Scientist: The target is a bacterial YcfA-like protein: MKSISGKKLCKIIEKLGWQLKRVTGSHHIYTKENKEAILVIPVHGNRDLPIGTLKQIMKDANLTENDL

The starting binder is this nanobody: EVQLVESGGGLVQPGGSLRLSCAASGFSIRDIPAIGWVRRAPGKGEELVARLLPRYGFTSYADSVKGRFTISADISKNTAYLQMNSLRVEDTAVYYCAKSDRPIVFLLSNFDYWGQGTLVTVSS

Backbone model:
């Protein structure tokens, strides 16, 4: 699986109902109504996320490769 | 050795206030992704009532305690706190301090290390 940038991932999850609550430095903090999860996405311009980081976000946010 | 030691529990009347402490050792609270407070009421499951993400200064609360509870930390004492105001009988529970080493997502299931707990009883 090929990684994507944090910037692109933010756009994807916003379409899935995640709401941006805070930006602190390069980190974008999201929550979703009726979910107890807090999601922190590092955004470094167009630089791709480390693949391990992307996989963990996908697991915990219930994303598949089809969502990317 | 990693330790979380809770204190400050006790008996309090409805409408009262109580401050819980969580003394941390073996790591610095400033350096971990998240610290939180989980409660277990008699005969009920676990509820993550408050989270602090120290790196970002971000706090989050369960709807059941929002506006009444405040999580904070004193980095110089390496101690987290839960200020509980306007207490209700339904707040009666064992309260646990817990930490997460997960860098990205902070669900109850991601809090991997828990203290021993401190009992809070809210009763007339």
């Amino acid at each position: 699986m090929k990684s994507i940038s944090g910037k692109k991932l933010c756009k994807i999850i916003e379409k899935l109902g995640w709401q941006l609550k805070r930006v602190t430095g390069s980190h974008h903090i999201y929550t979703k109504e009726n979910k107890e999860a807090i999601l922190v996405i590092p955004v470094h311009g167009n630089r791709d996320l480390p693949i391990g980081t992307l996989k963990q976000i996908m697991k915990d946010a219930n994303l598949t490769e089809n969502d990317l | 050795e990693v330790q979380l030691v809770e204190s400050g529990g006790g008996l309090v009347q409805p409408g009262g206030s109580l401050r819980l402490s969580c003394a941390a050792s073996g790591f610095s609270i400033r350096d971990i992704p998240a610290i939180g407070w989980v409660r277990r009421a008699p005969g009920k499951g676990e509820e993550l009532v408050a989270r602090l993400l120290p790196r970002y200064g971000f706090t989050s609360y369960a709807d059941s305690v929002k506006g009444r509870f405040t999580i904070s930390a004193d980095i110089s004492k390496n101690t987290a706190y839960l200020q509980m105001n306007s207490l209700r009988v339904e707040d009666t529970a064992v309260y646990y301090c817990a930490k997460s080493d997960r860098p990205i997502v902070f669900l109850l299931s991601n809090f991997d290390y828990w203290g021993q707990g401190t009992l809070v009883t809210v009763s007339s």

Where do they meet?

Colleague: Numbering each chain sequentially, binder CDR2 covers target strand residues, including Arg22 and Ile29, and loop residue Ile38. CDR3 pairs backbones with target Ile38 and Val40 and reaches the helix carrying Asp60. Every structure and outcome here is computed, not measured.

Scientist: Binder Val105 rests against target Asp60. Would I regret ordering p.Val105Leu?

Colleague: Probably; predicted binding gets worse. No reliable pose emerges, so crowding by the longer leucine is only a guess.

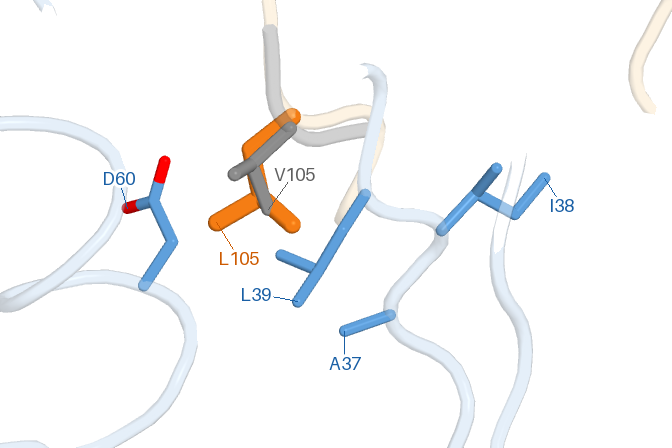
Binder p.Val105Leu near target Leu39 and Asp60, with the old side chain gray, the new orange and target residues blue. Dashes in these pictures mark polar contacts in a single prediction; a bond that most other predictions lack is treated as absent in the text.

Scientist: Binder Phe58 touches target Lys21, Arg22, Ile29 and Ile38. Any binding benefit from p.Phe58His?

Colleague: None; it's a predicted liability. Its placement is uncertain, but polar histidine may suit those side chains' hydrocarbon portions less well.

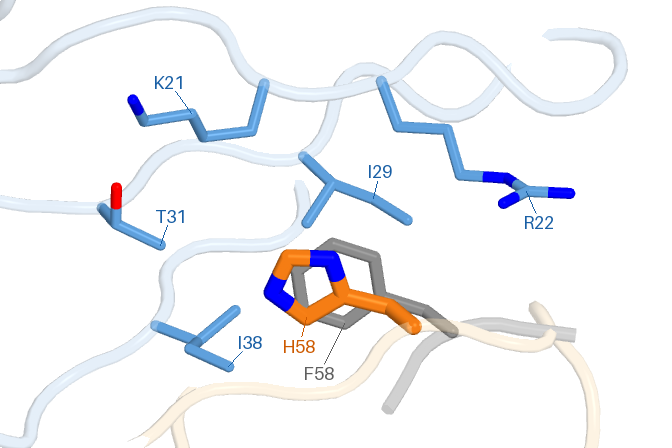
Binder p.Phe58His near target Lys21, Arg22, Ile29 and Ile38.

Scientist: Binder Tyr56 makes a backbone hydrogen bond to target Arg22 and covers Thr24, His27, Ile29 and Val40. What's p.Tyr56Glu likely to do?

Colleague: Likely nothing much to predicted binding, so the parent stays. Glutamate still touches target Thr24, His27 and Ile29, hydrogen-bonding to the first two, which may offset losing Arg22 and Val40.

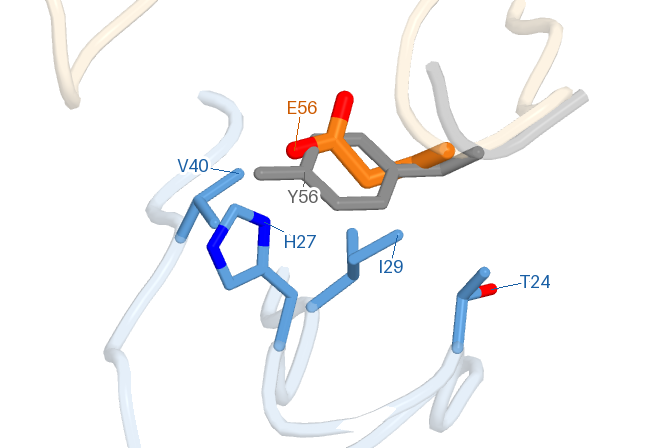
Binder p.Tyr56Glu near target Thr24, His27 and Ile29.

Scientist: Binder Ile104 pairs backbones with target Val40 and touches Thr53 and Ile57. Does the p.Ile104Val variant bind less well than the parent?

Colleague: No, it's predicted to bind better and becomes the parent. Valine keeps the pairing and meets target Gln56 and Ile57, perhaps fitting the helix more comfortably.

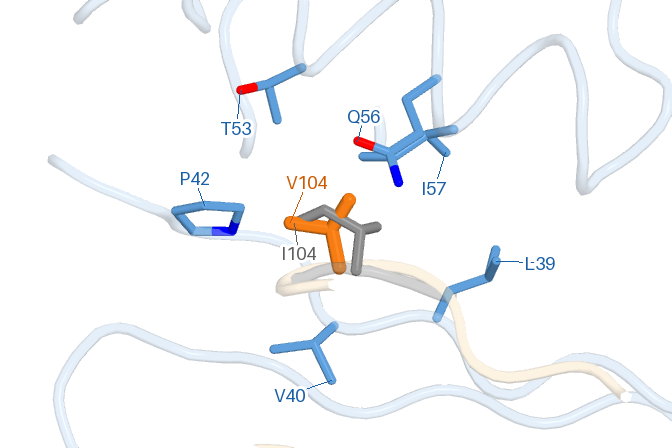
Binder p.Ile104Val near target Val40, Gln56 and Ile57.

Scientist: Binder Phe106 pairs backbones with target Ile38 and touches Val40, while binder Leu108 has a backbone hydrogen bond to target Glu36. Might p.Phe106Trp + p.Leu108Asn make a weaker binder?

Colleague: Yes, weaker in the model, with no dependable pose. Tryptophan may be too bulky, but either mutation could be responsible.

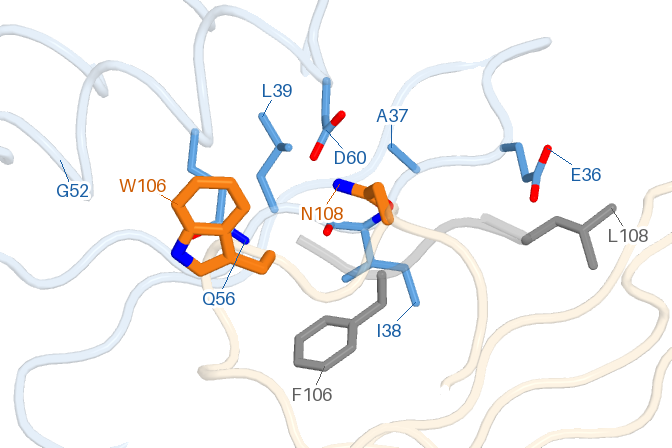
Binder p.Phe106Trp + p.Leu108Asn, overlaid on the parent's pose, near target Glu36 and Ile38.

Scientist: Binder Val105 now touches target Leu39, Ile57 and Asp60. Is p.Val105His something I'd regret?

Colleague: Probably; computed binding worsens. Histidine hydrogen-bonds to target Asp60 but leaves Leu39 and Ile57, and binder Val104 loses its pairing with target Val40. New polar bonds apparently can't repay that disruption.

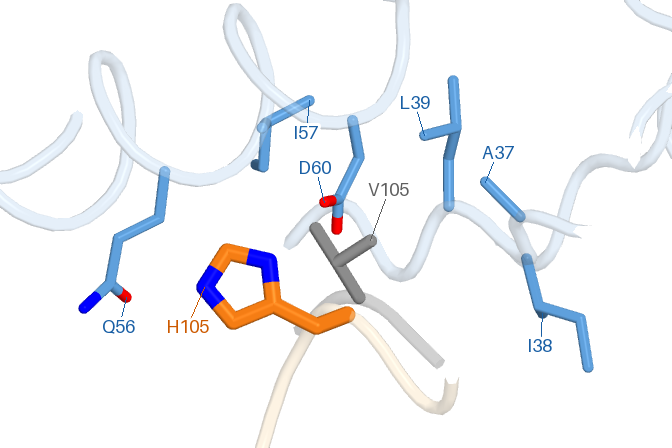
Binder p.Val105His near target Leu39, Ile57 and Asp60.

Scientist: Binder Phe58 spans target Lys21, Arg22, Ile29, Thr31 and Ile38, and binder Phe106 covers target Ile38 and Val40. Any benefit from p.Phe58Trp + p.Phe106Leu?

Colleague: None; it's a large predicted liability. Without a trustworthy pose, contacts can't explain it or apportion the blame.

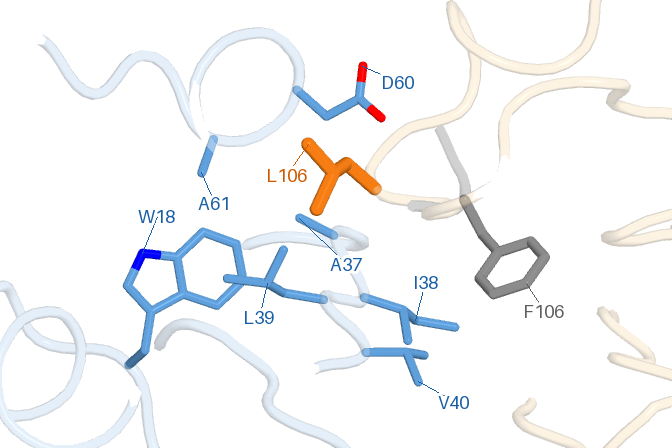
Binder p.Phe106Leu near target Ile38 and Val40.

Scientist: Binder Val104 touches target Gln56 and Ile57, and binder Leu107 touches target Glu36, Ala37 and Asp60. What's p.Val104Leu + p.Leu107Arg likely to do to binding?

Colleague: Enhance it, by prediction, so both carry forward. Leucine keeps the backbone pairing and lies against target Val40 and Pro42, arginine touches Glu36 and Ala37, and binder Tyr56 gains a hydrogen bond to target His27. Positive charge plausibly suits this acidic neighborhood, though neither mutation earns sole credit.

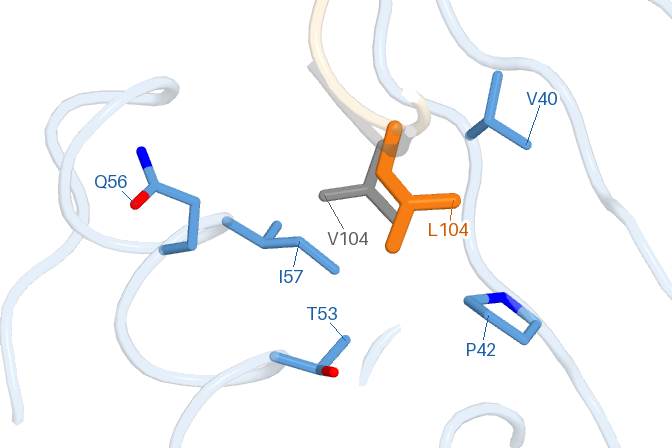
Binder p.Val104Leu near target Val40 and Pro42.

Scientist: Binder Leu108 has just its backbone bond to target Glu36. Does p.Leu108His bind less well than the parent?

Colleague: Yes, far less well in the model. Histidine keeps that bond and adds another to target Glu36, while binder Val105 loses target Ile57. The contacts don't explain so large a drop.

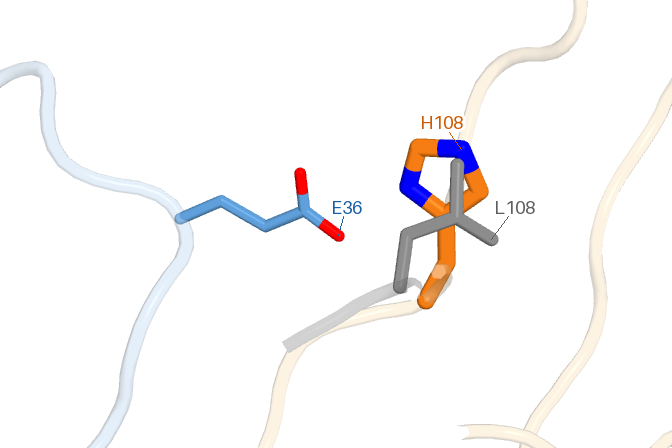
Binder p.Leu108His near target Glu36.

Scientist: Binder Phe58 still covers the patch around target Ile29, and binder Leu104 meets target Val40 and Pro42. I wonder whether p.Phe58Thr + p.Leu104Val makes a weaker binder.

Colleague: Yes, it's predicted to be much weaker, with no convincing pose. Valine serves well at 104 in an earlier parent, so I suspect the lost aromatic ring, though that mutation isn't isolated.

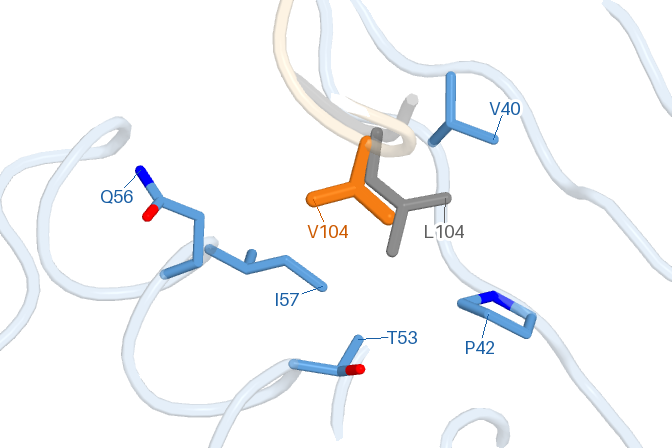
Binder p.Leu104Val near target Val40 and Pro42.

Scientist: Binder Arg51 hydrogen-bonds to the backbone of target Glu36 and leans on Ile38. Would I regret p.Arg51Leu?

Colleague: Probably; expected binding gets worse. Leucine still touches target Ile38, but its side chain cannot donate that hydrogen bond, which likely accounts for the loss.

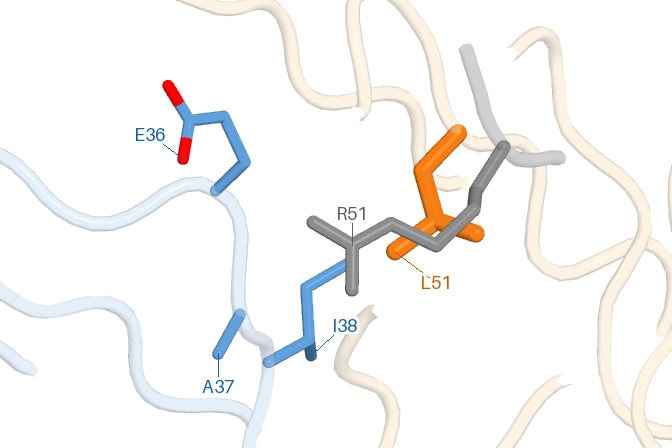
Binder p.Arg51Leu near target Glu36 and Ile38.

Scientist: Binder Tyr56 bonds to target Arg22 and His27, and binder Val105 sits among target Leu39, Ile57 and Asp60. Any benefit from p.Tyr56Leu + p.Val105Glu?

Colleague: None; the pair is a major computed liability, and its pose is unresolved. Leucine lacks tyrosine's hydroxyl, and glutamate might repel target Asp60; either could matter.

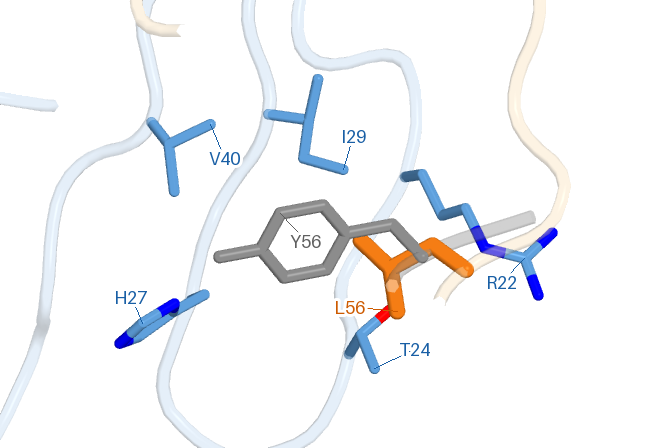
Binder p.Tyr56Leu, overlaid on the parent's pose, near target His27 and Ile29.

Scientist: Binder Phe106 lies on target Ile38 and Val40, and binder Arg107 on target Glu36 and Ala37. What's p.Phe106Met + p.Arg107Glu likely to do?

Colleague: Likely diminish predicted binding sharply. Methionine keeps the pairing with target Ile38, while glutamate brings negative charge close to target Glu36 and Asp60. Repulsion is plausible, although methionine may contribute.

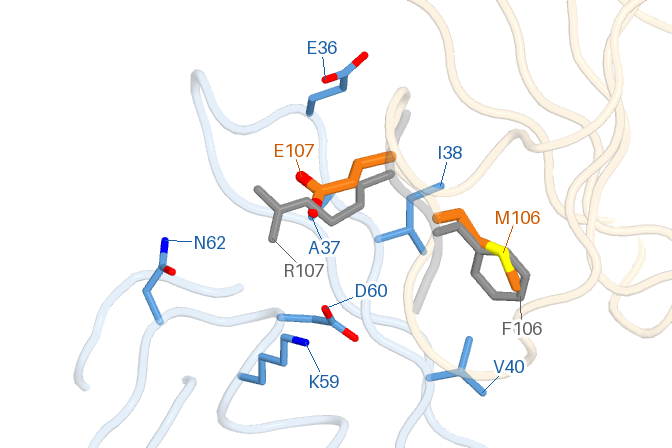
Binder p.Phe106Met + p.Arg107Glu near target Glu36, Ile38 and Asp60.

Scientist: Binder Leu53 touches only target Ile38. Does p.Leu53Ile bind less well than the parent?

Colleague: Yes, far less well by prediction. There's no credible pose to inspect, but branching closer to the backbone may spoil a snug CDR2 fit despite the identical size.

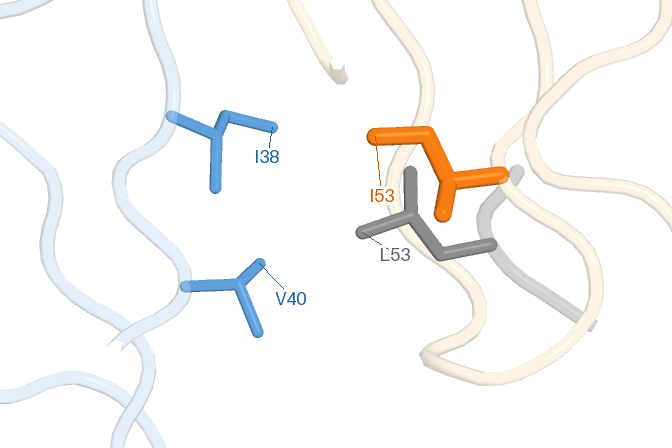
Binder p.Leu53Ile near target Ile38 and Val40.

Scientist: Binder Tyr56 still spans target Thr24, His27, Ile29 and Val40. Can you tell me whether p.Tyr56Ser weakens the binder?

Colleague: Yes, greatly, in the model. Serine retains the backbone bond to target Arg22 and contact with Thr24, but loses the rest. Reach seems important, since the tolerated glutamate still meets target His27 and Ile29.

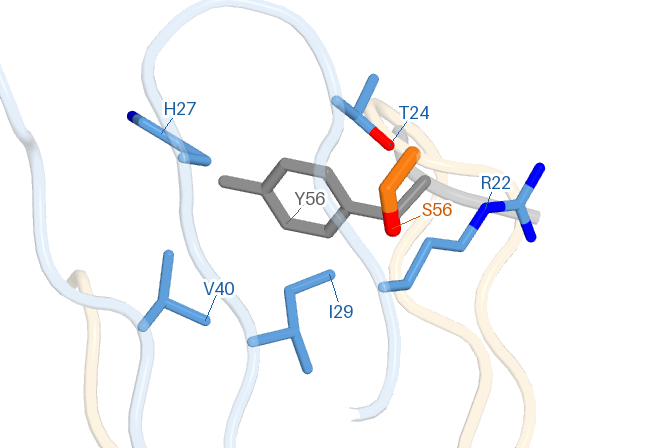
Binder p.Tyr56Ser near target Thr24, His27 and Ile29.

Scientist: Binder Phe106 still pairs with target Ile38 and touches Val40. Is p.Phe106Ile an order I'd regret?

Colleague: No, it improves predicted binding and becomes the parent. Isoleucine keeps both pairing and packing with target Ile38, and binder Leu104 gains target Thr53. Several contacts disappear, including binder Tyr56's bond to target His27, so a better fit for the compact side chain is only a tentative explanation.

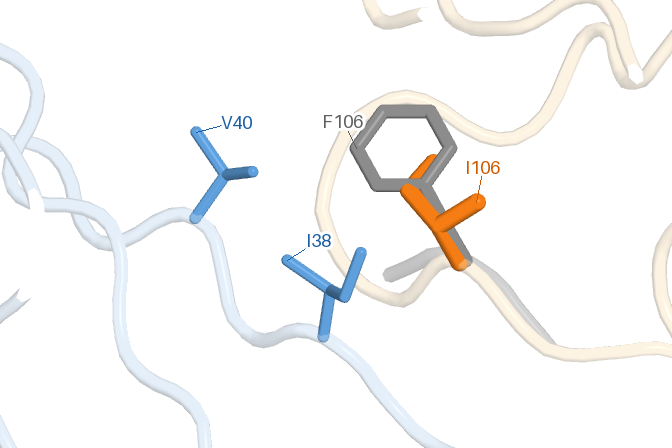
Binder p.Phe106Ile near target Ile38 and Val40.

Scientist: Binder Arg102, initially salt-bridged to target Asp60, now only grazes Gln56. Any benefit from p.Arg102Asn?

Colleague: Yes, a predicted benefit, and it's kept. Asparagine also just brushes target Gln56, which binder Leu104 now contacts. The shorter side chain may let CDR3 settle, but its own contacts don't explain the gain.

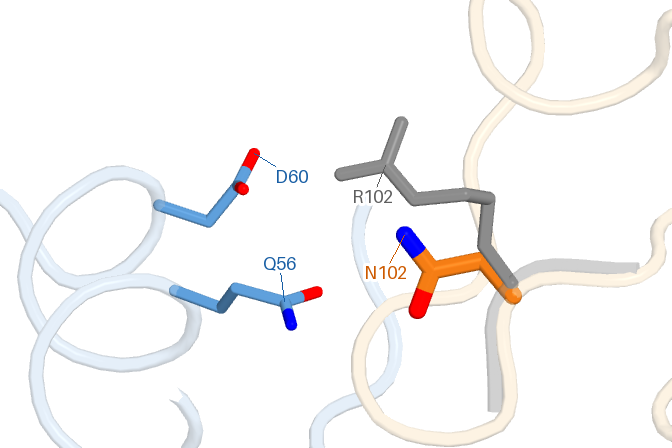
Binder p.Arg102Asn near target Gln56 and Asp60.

Scientist: Which variant is best overall?

Colleague: The one carrying p.Arg102Asn + p.Ile104Leu + p.Phe106Ile + p.Leu107Arg: EVQLVESGGGLVQPGGSLRLSCAASGFSIRDIPAIGWVRRAPGKGEELVARLLPRYGFTSYADSVKGRFTISADISKNTAYLQMNSLRVEDTAVYYCAKSDNPLVIRLSNFDYWGQGTLVTVSS

Its predicted binding is far better than the starting design's. The interface is confidently modelled, with binder Arg107 now forming a salt bridge to target Asp60.

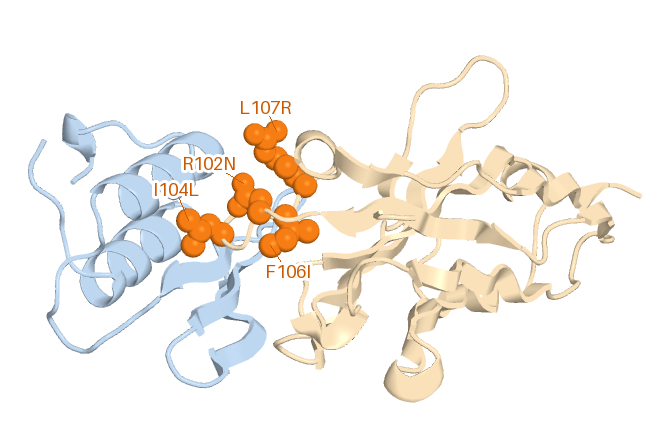
The final complex, with target pale blue, binder pale orange and side chains that differ from the start as orange spheres.

Scientist: So what does this target want from a binder?

Colleague: The predictions favor a CDR3 whose positions 104 and 106 pair backbones with target Val40 and Ile38 and carry aliphatic side chains, here leucine and isoleucine. Between them, small valine at 105 beats leucine and histidine. The best variant also has arginine at 107 facing the target's acidic residues, asparagine at peripheral 102, and leucine at 108.

In CDR2, they favor Arg51's hydrogen bond, Leu53's shape, Phe58's nonpolar ring, and a side chain at 56 that reaches target His27 and Ile29. They argue against serine at 56, histidine at 58 or 108 and, from paired mutations only, negative charge at 105 or 107. An extra hydrogen bond is no guarantee of better predicted binding, particularly when backbone pairing is lost.